Recognition of a cupin surface by a nanobody

A surface that mixes aromatic and aliphatic side chains with backbone polar groups and charges of both signs poses a double problem. A partner must cover the nonpolar parts closely while compensating the polar groups for the water they lose. Here the surface belongs to a mannose-6-phosphate isomerase-like protein of the cupin superfamily, from Bacillota, and the binder is a nanobody (VHH) of 115 residues. All structures and changes in binding come from computation, not measurement.

Target sequence: MNYYRGISSTDYGPLSFATNVEHETKRNQNFRTALWTGSNLQMTVMCIPVYGEIGIEVHHNTDHILSVKEGQGLVKIGNYVDRLDFQQHLSAGDTIFIPAGVWHNIINSGKSPLRLSSVYAPPAHPRGTVHRTKEEEREGY

Starting binder sequence: QLQLVESGGGLVQAGGSMRLSCAASRNVDLDIAGWHRQAPGKQRELVAKIADEYELYADSVKGRFTISRDNTKNTVYLQMNSLKVEDTAVYYCAAKETGELGPYWGQGTQVTVSS

The two are predicted to dock like this:
């Protein structure tokens, strides 16, 4: 199903769905692809280019779990947008849990694309969201 | 548009040292920066990258090269020590401004290591 201009995506929610998340994450070429959107949870998969980042953000009503499937990342976390005092290096197999209201960013610190799966509770993006690049996120696609 | 200008390249004898500089055209915070190189007939390869405080190096230069960044001068550096003939290449700076989309690339500076 294709929700966006020329971008093909598949959001399998809210149907029961089984898949290999590592495989889905590693084959994803978009900055963000919604994989499964239900009433209470949303999973996306992400690919952050070598000179890329998620960007400083906060979800005031949504808990956020990020799992690294491939590559190297630097997570920065804090209670204020200008004071991200906690920093930790992440690699494949690492997971970071970010509560609602906590400012964070993830920067690609490796030599290859950083590939993540993300869970939002409740959902943070429209059903079927595909952002081919970070620019598309800023432009509201 | 952010512009990056490399300097510091030139001719150096094997075993010598050289420091490359990459200056941004305006006062900006660079959160990700790196140096790449391209030898004749080869593809461009990542040499060193700095993301915030985290440094990454290609295996071929680890222990010999050091990347650093001075955001007060909007400049990224590559200190190259114990240079070898195989380090001969055009060196390109790449950098991303905090909160912006990137990277931007410099024009390149030639480094030639003679035996």
């Amino acid at each position: 199903m294709n929700y966006y201009r020329g971008i093909s995506s598949t959001d399998y929610g809210p149907l029961s769905f089984a898949t290999n998340v590592e495989h889905e994450t590693k084959r994803n070429q978009n900055f963000r692809t919604a994989l499964w959107t239900g009433s209470n949870l949303q999973m996306t998969v992400m690919c952050i280019p070598v000179y890329g980042e998620i960007g400083i953000e906060v979800h005031h009503n949504t808990d956020h779990i990020l799992s690294v499937k491939e590559g190297q990342g630097l997570v920065k976390i804090g209670n204020y947008v200008d004071r991200l005092d906690f920093q930790q290096h992440l690699s494949a197999g690492d997971t970071i849990f970010i509560p609602a209201g906590v400012w964070h960013n993830i920067i690609n610190s490796g030599k290859s694309p950083l590939r993540l799966s993300s869970v939002y509770a409740p959902p943070a993006h429209p059903r079927g969201t595909v952002h081919r690049t970070k620019e598309e996120e800023r432009e509201g696609y | 548009q952010l512009q990056l200008v490399e300097s510091g390249g030139g001719l150096v004898q094997a075993g010598g040292s050289m420091r490359l500089s990459c200056a941004a055209s305006r006062n900006v915070d660079l959160d990700i920066a790196g140096w790449h190189r391209q030898a004749p007939g080869k593809q461009r390869e990542l040499v060193a990258k700095i993301a915030d405080e985290y440094e990454l190096y290609a295996d071929s230069v680890k222990g010999r090269f050091t990347i650093s960044r001075d955001n007060t001068k909007n400049t990224v550096y590559l200190q190259m020590n114990s240079l070898k003939v195989e380090d001969t290449a055009v060196y390109y700076c790449a950098a991303k401004e905090t909160g912006e989309l990137g990277p931007y690339w410099g024009q390149g500076t030639q480094v030639t290591v003679s035996s």

Residues are numbered sequentially along each chain, without an antibody numbering scheme.

1. The mutant I32Y/A94F alters binder Ile32 in CDR1, which rests against target Tyr51, Gly52 and Ile107, and Ala94 in CDR3, which also meets Tyr51. With the starting design as reference, predicted affinity decreases sharply. No reliable bound arrangement emerges. The new rings may crowd the target tyrosine, although this mutant cannot separate their effects.

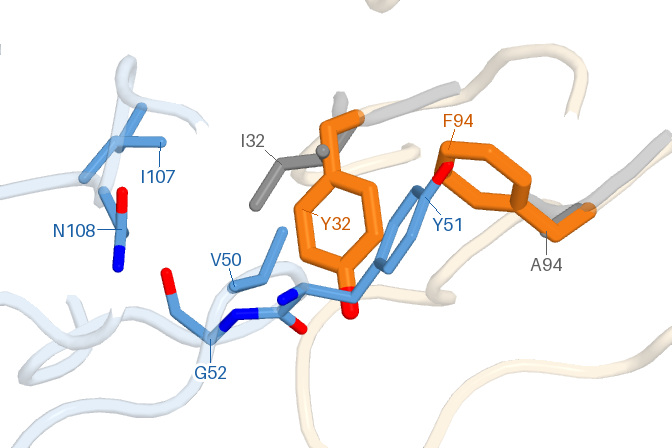
I32Y/A94F overlaid on the earlier design's pose, with old side chains in gray, new ones in orange, and target Val50, Tyr51, Gly52, Ile107 and Asn108 in blue. Each close-up shows one of several predicted models, with close polar atoms joined by dashes; the text counts only contacts that most of the models share.

2. D31L replaces binder Asp31 in CDR1, whose carboxylate lies near the like charge of target Glu53. Versus the starting design, this mutant is probably a far weaker binder. The model cannot place it with confidence. Removing a repulsion would ordinarily help, so the contacts do not explain the result.

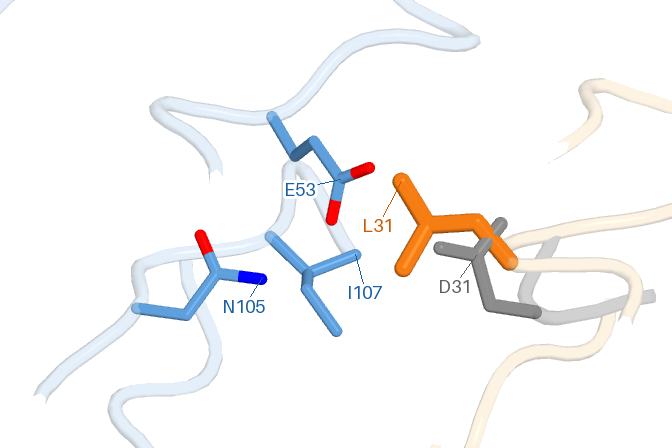
D31L overlaid on the earlier design's pose, with target Glu53, Asn105 and Ile107.

3. E53Y changes the binder's own Glu53, in CDR2, which only grazes target Gln87. The mutant is expected to show much weaker binding than the starting design. Its position on the target is uncertain, and so marginal an original contact offers no clear reason for the loss.

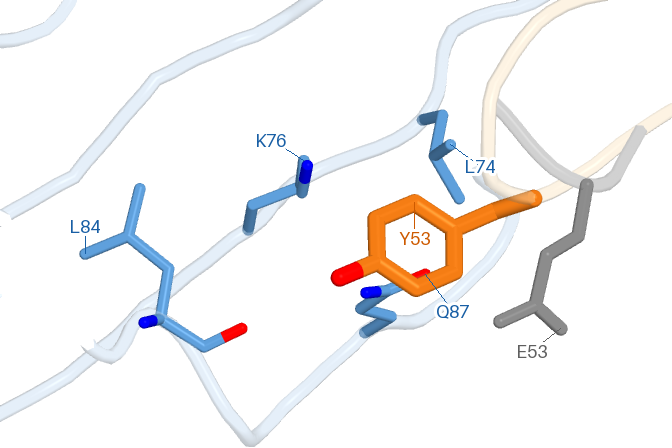
Binder E53Y overlaid on the earlier design's pose, with target Leu74, Lys76, Leu84 and Gln87.

4. A51V enlarges binder Ala51 in CDR2, which lies against target Ser109. Computed binding goes up relative to the starting design, and the replacement is carried forward. Val51 keeps the Ser109 contact and reaches target Ile107, suggesting that its extra methyl groups fill a small nonpolar gap. Elsewhere, the backbone of binder Gly99 gains a hydrogen bond to target Glu53, binder Asp31 is no longer close to that glutamate, and Ile32 loses contact with target Gly52.

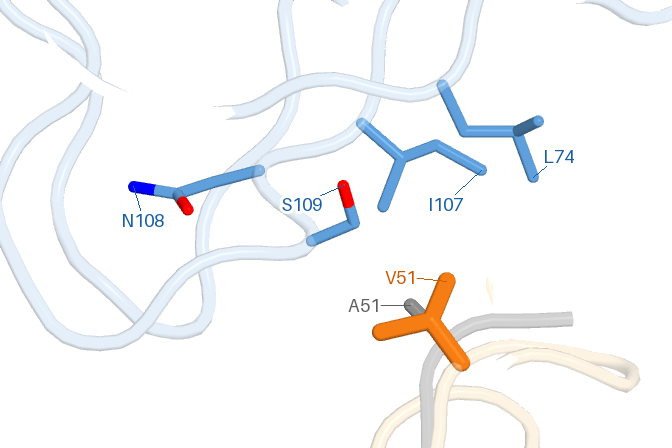
A51V with target Leu74, Ile107, Asn108 and Ser109.

5. A94F, now on its own, puts a phenyl ring on the binder methyl group that touches target Tyr51. Modelled affinity decreases greatly, with the best design so far as reference. No dependable complex is obtained, plausibly because the space beside the tyrosine admits only a small side chain.

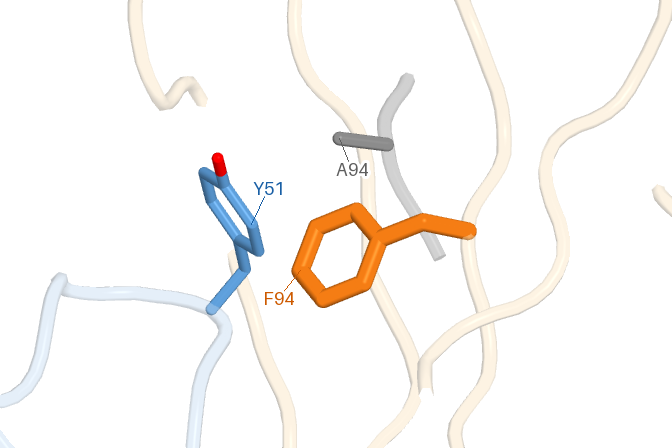
A94F with target Tyr51.

6. D52K/Y54D alters CDR2, where binder Asp52 forms a salt bridge with target Lys76 and touches Leu74, while binder Tyr54 lies against target Leu74 and His89. Versus the best design so far, the mutant is predicted to be much the weaker binder. Its bound geometry is unresolved. The pair would turn an attraction into a repulsion and remove an aromatic contact, and either change could be responsible.

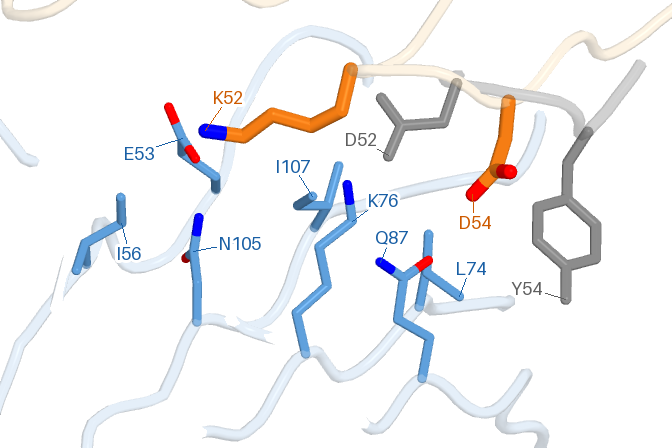
D52K/Y54D with target residues including Leu74, Lys76, Gln87 and Ile107.

7. P103L replaces binder Pro103 in CDR3, another neighbor of target Tyr51. The mutant is expected to bind more weakly than the best design so far. Leu103 still touches the tyrosine, so the contacts alone do not account for the decline. The compact proline ring may fit better or help hold the loop in shape.

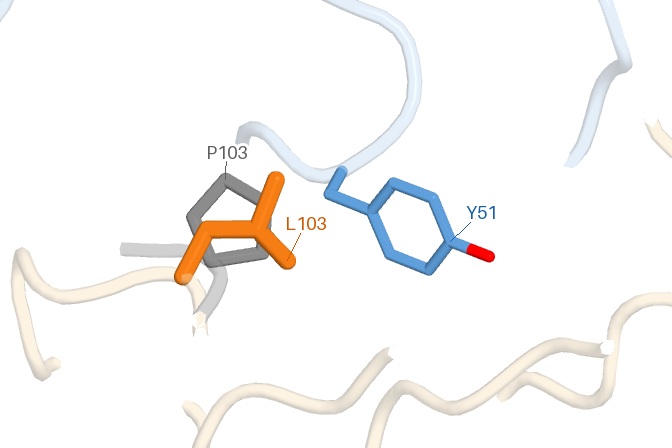
P103L with target Tyr51.

8. K96H exchanges binder Lys96 in CDR3, the salt-bridge partner of target Glu53, for histidine. Predicted binding is far down against the best design so far. His96 touches the glutamate, but the salt bridge is gone. Histidine is shorter than lysine and mostly uncharged at neutral pH, which suggests that this position needs a positive charge with sufficient reach.

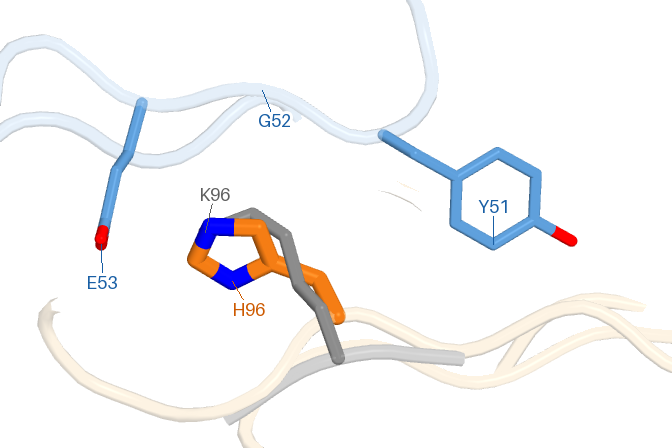
K96H with target Tyr51, Gly52 and Glu53.

9. V51S puts serine where binder Val51 meets target Ile107 and Ser109. Relative to the best design so far, computed affinity decreases steeply. The model finds no convincing placement. Valine outranks both alanine and serine here, consistent with a need for enough nonpolar bulk to reach Ile107.

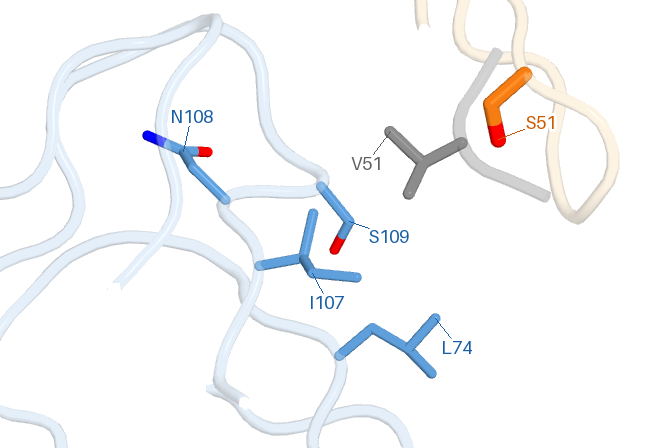
V51S with target Leu74, Ile107, Asn108 and Ser109.

10. I32Y, this time alone, replaces the binder isoleucine that contacts target Tyr51 and Ile107. Versus the best design so far, the mutant is predicted to be a far weaker binder. Its contacts cannot be assigned reliably, but a long, flat phenol probably fits poorly where a branched aliphatic group sat. Each replacement of the first mutant is thus unfavorable by itself, at least alongside binder Val51.

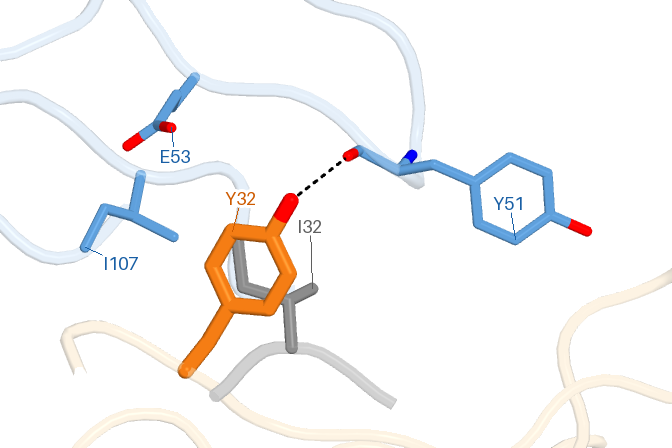
I32Y with target Tyr51, Glu53 and Ile107.

11. D52R reverses the charge of binder Asp52, which pairs with target Lys76 and touches Leu74. The mutant is expected to show much weaker binding than the best design so far. No well-defined complex results. Repulsion from Lys76 would fit both this mutant and the earlier one carrying lysine here, although added bulk could also contribute.

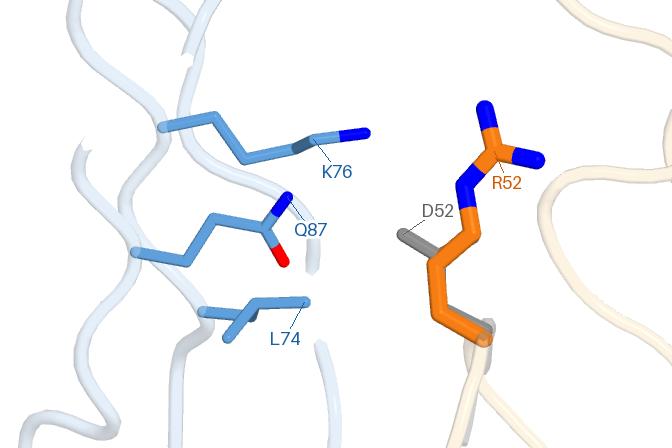
D52R with target Leu74, Lys76 and Gln87.

12. D31L/T98S changes binder Asp31, now without a persistent target contact, and Thr98 in CDR3, which brushes target Glu53, Asn105 and Ile107. Modelled binding goes up against the best design so far, and both replacements are kept. Leu31 settles against target Glu53 and Ile107, while Ser98 only skims Glu53. Binder Ile32 regains target Gly52, and Lys96 adds contacts with target Tyr51 and Gly52. Since D31L alone fares badly in the starting design, its effect appears to depend on context. The smaller serine may make room for leucine, or binder Val51 may alter the fit, but no mutant isolates the cause.

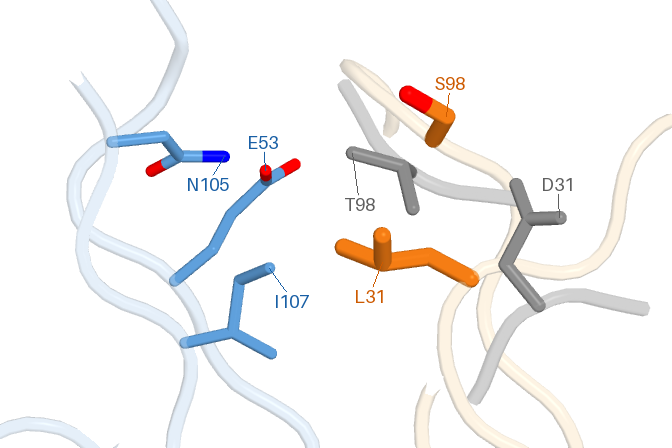
D31L/T98S with target Glu53, Asn105 and Ile107.

13. G34W introduces tryptophan at binder Gly34 in CDR1, which lightly touches target Tyr51. Predicted affinity decreases by a wide margin from that of the best design so far. The mutant has no trustworthy docked structure. Glycine probably leaves room for the target ring, which an indole would take away.

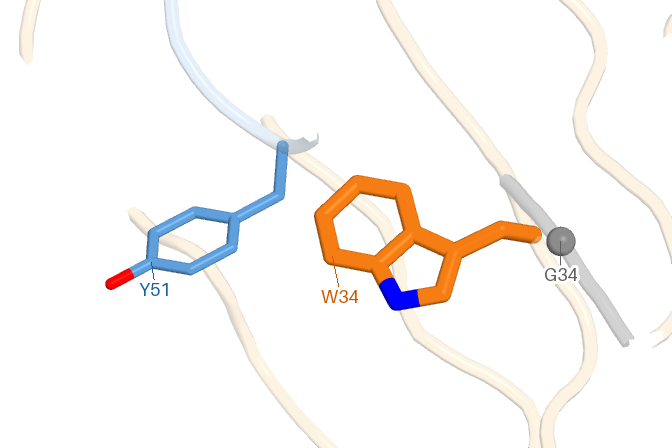
G34W with target Tyr51.

14. K49L/S98N replaces binder Lys49 in CDR2 and Ser98 in CDR3. The lysine donates hydrogen bonds to the backbone of target Val50, Asn108 and Gly110, bonds further with Asn108, and lies against Val50 and Ser109; the serine just reaches target Glu53. Versus the best design so far, the mutant is computed to be the weaker binder. Leu49 touches target Tyr51 but makes none of those hydrogen bonds, and Asn98 remains peripheral. Binder Ile32 and Val51 also lose target Gly52 and Ile107, respectively. Loss of the ammonium group is the likelier cause, though the replacements are not tested separately.

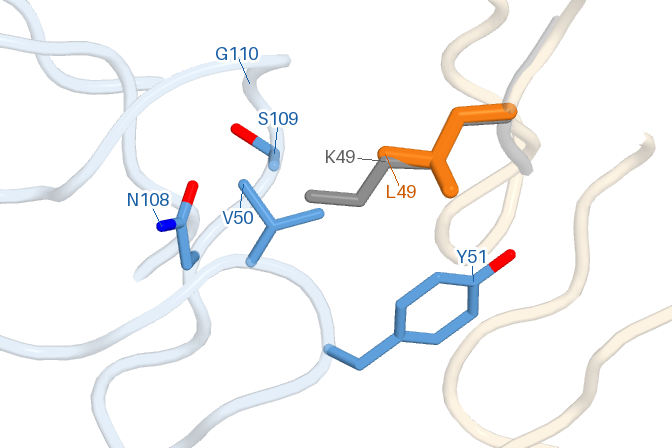
K49L with target Val50, Tyr51, Asn108, Ser109 and Gly110.

15. L56D places a carboxylate at binder Leu56 in CDR2, which rests on target Gly110 and Lys111. The mutant is expected to show stronger binding than the best design so far, and the replacement is retained. Asp56 keeps both contacts and adds a hydrogen bond to the Lys111 backbone. That lysine also gains a hydrogen bond with the backbone of binder Tyr57 and a salt bridge with binder Asp59. Binder Lys49 now lies against target Gly110, while Lys96 leaves target Gly52. Aspartate probably suits this loop because it can accept a backbone hydrogen bond and complements the nearby positive charge.

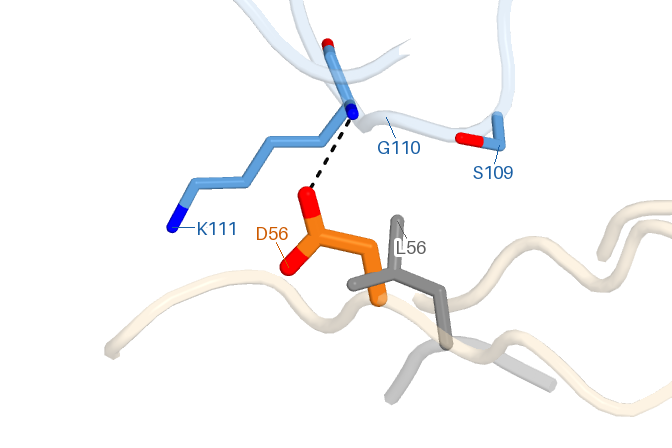
L56D with target Ser109, Gly110 and Lys111.

The best design overall carries D31L/A51V/L56D/T98S. It is predicted to bind far better than the starting design, and its interface is modelled with confidence.

Final binder sequence: QLQLVESGGGLVQAGGSMRLSCAASRNVDLLIAGWHRQAPGKQRELVAKIVDEYEDYADSVKGRFTISRDNTKNTVYLQMNSLKVEDTAVYYCAAKESGELGPYWGQGTQVTVSS

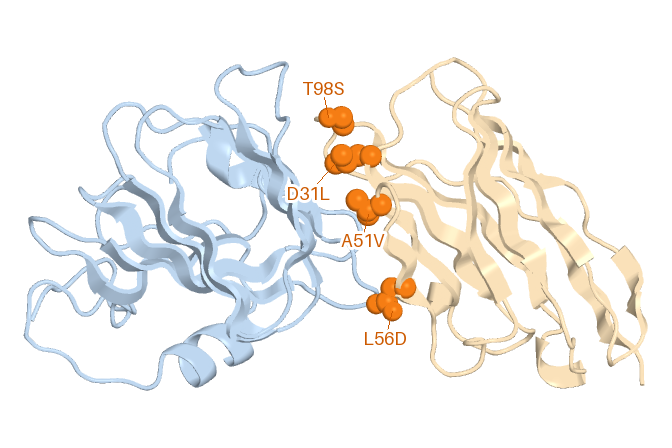
The whole final complex, with the target in pale blue, the binder in pale orange, and side chains that differ from the start as orange spheres.

The predictions favor a binder that surrounds target Tyr51 without crowding it. This means small residues at binder positions 34 and 94, isoleucine at 32 and proline at 103, with framework His36 supplying a hydrogen bond. Target Ile107 is best met by aliphatic groups: binder Val51, Ile32 and Leu31, the last favored only in the company of Val51 and Ser98. Binder Tyr54 covers target Leu74 and His89, and binder Leu101 covers target Lys134 and Glu135, although neither is tested alone.

Around this core, the predictions favor matched polar groups: binder Lys96 opposite target Glu53, Asp52 opposite target Lys76, Lys49 among the target's backbone carbonyls, and Asp56 and Asp59 beside target Lys111. They argue against aromatic bulk at binder positions 32, 34 and 94, positive charge at 52, serine at 51, tyrosine at 53, and giving up the lysine at 96 or, less certainly, at 49.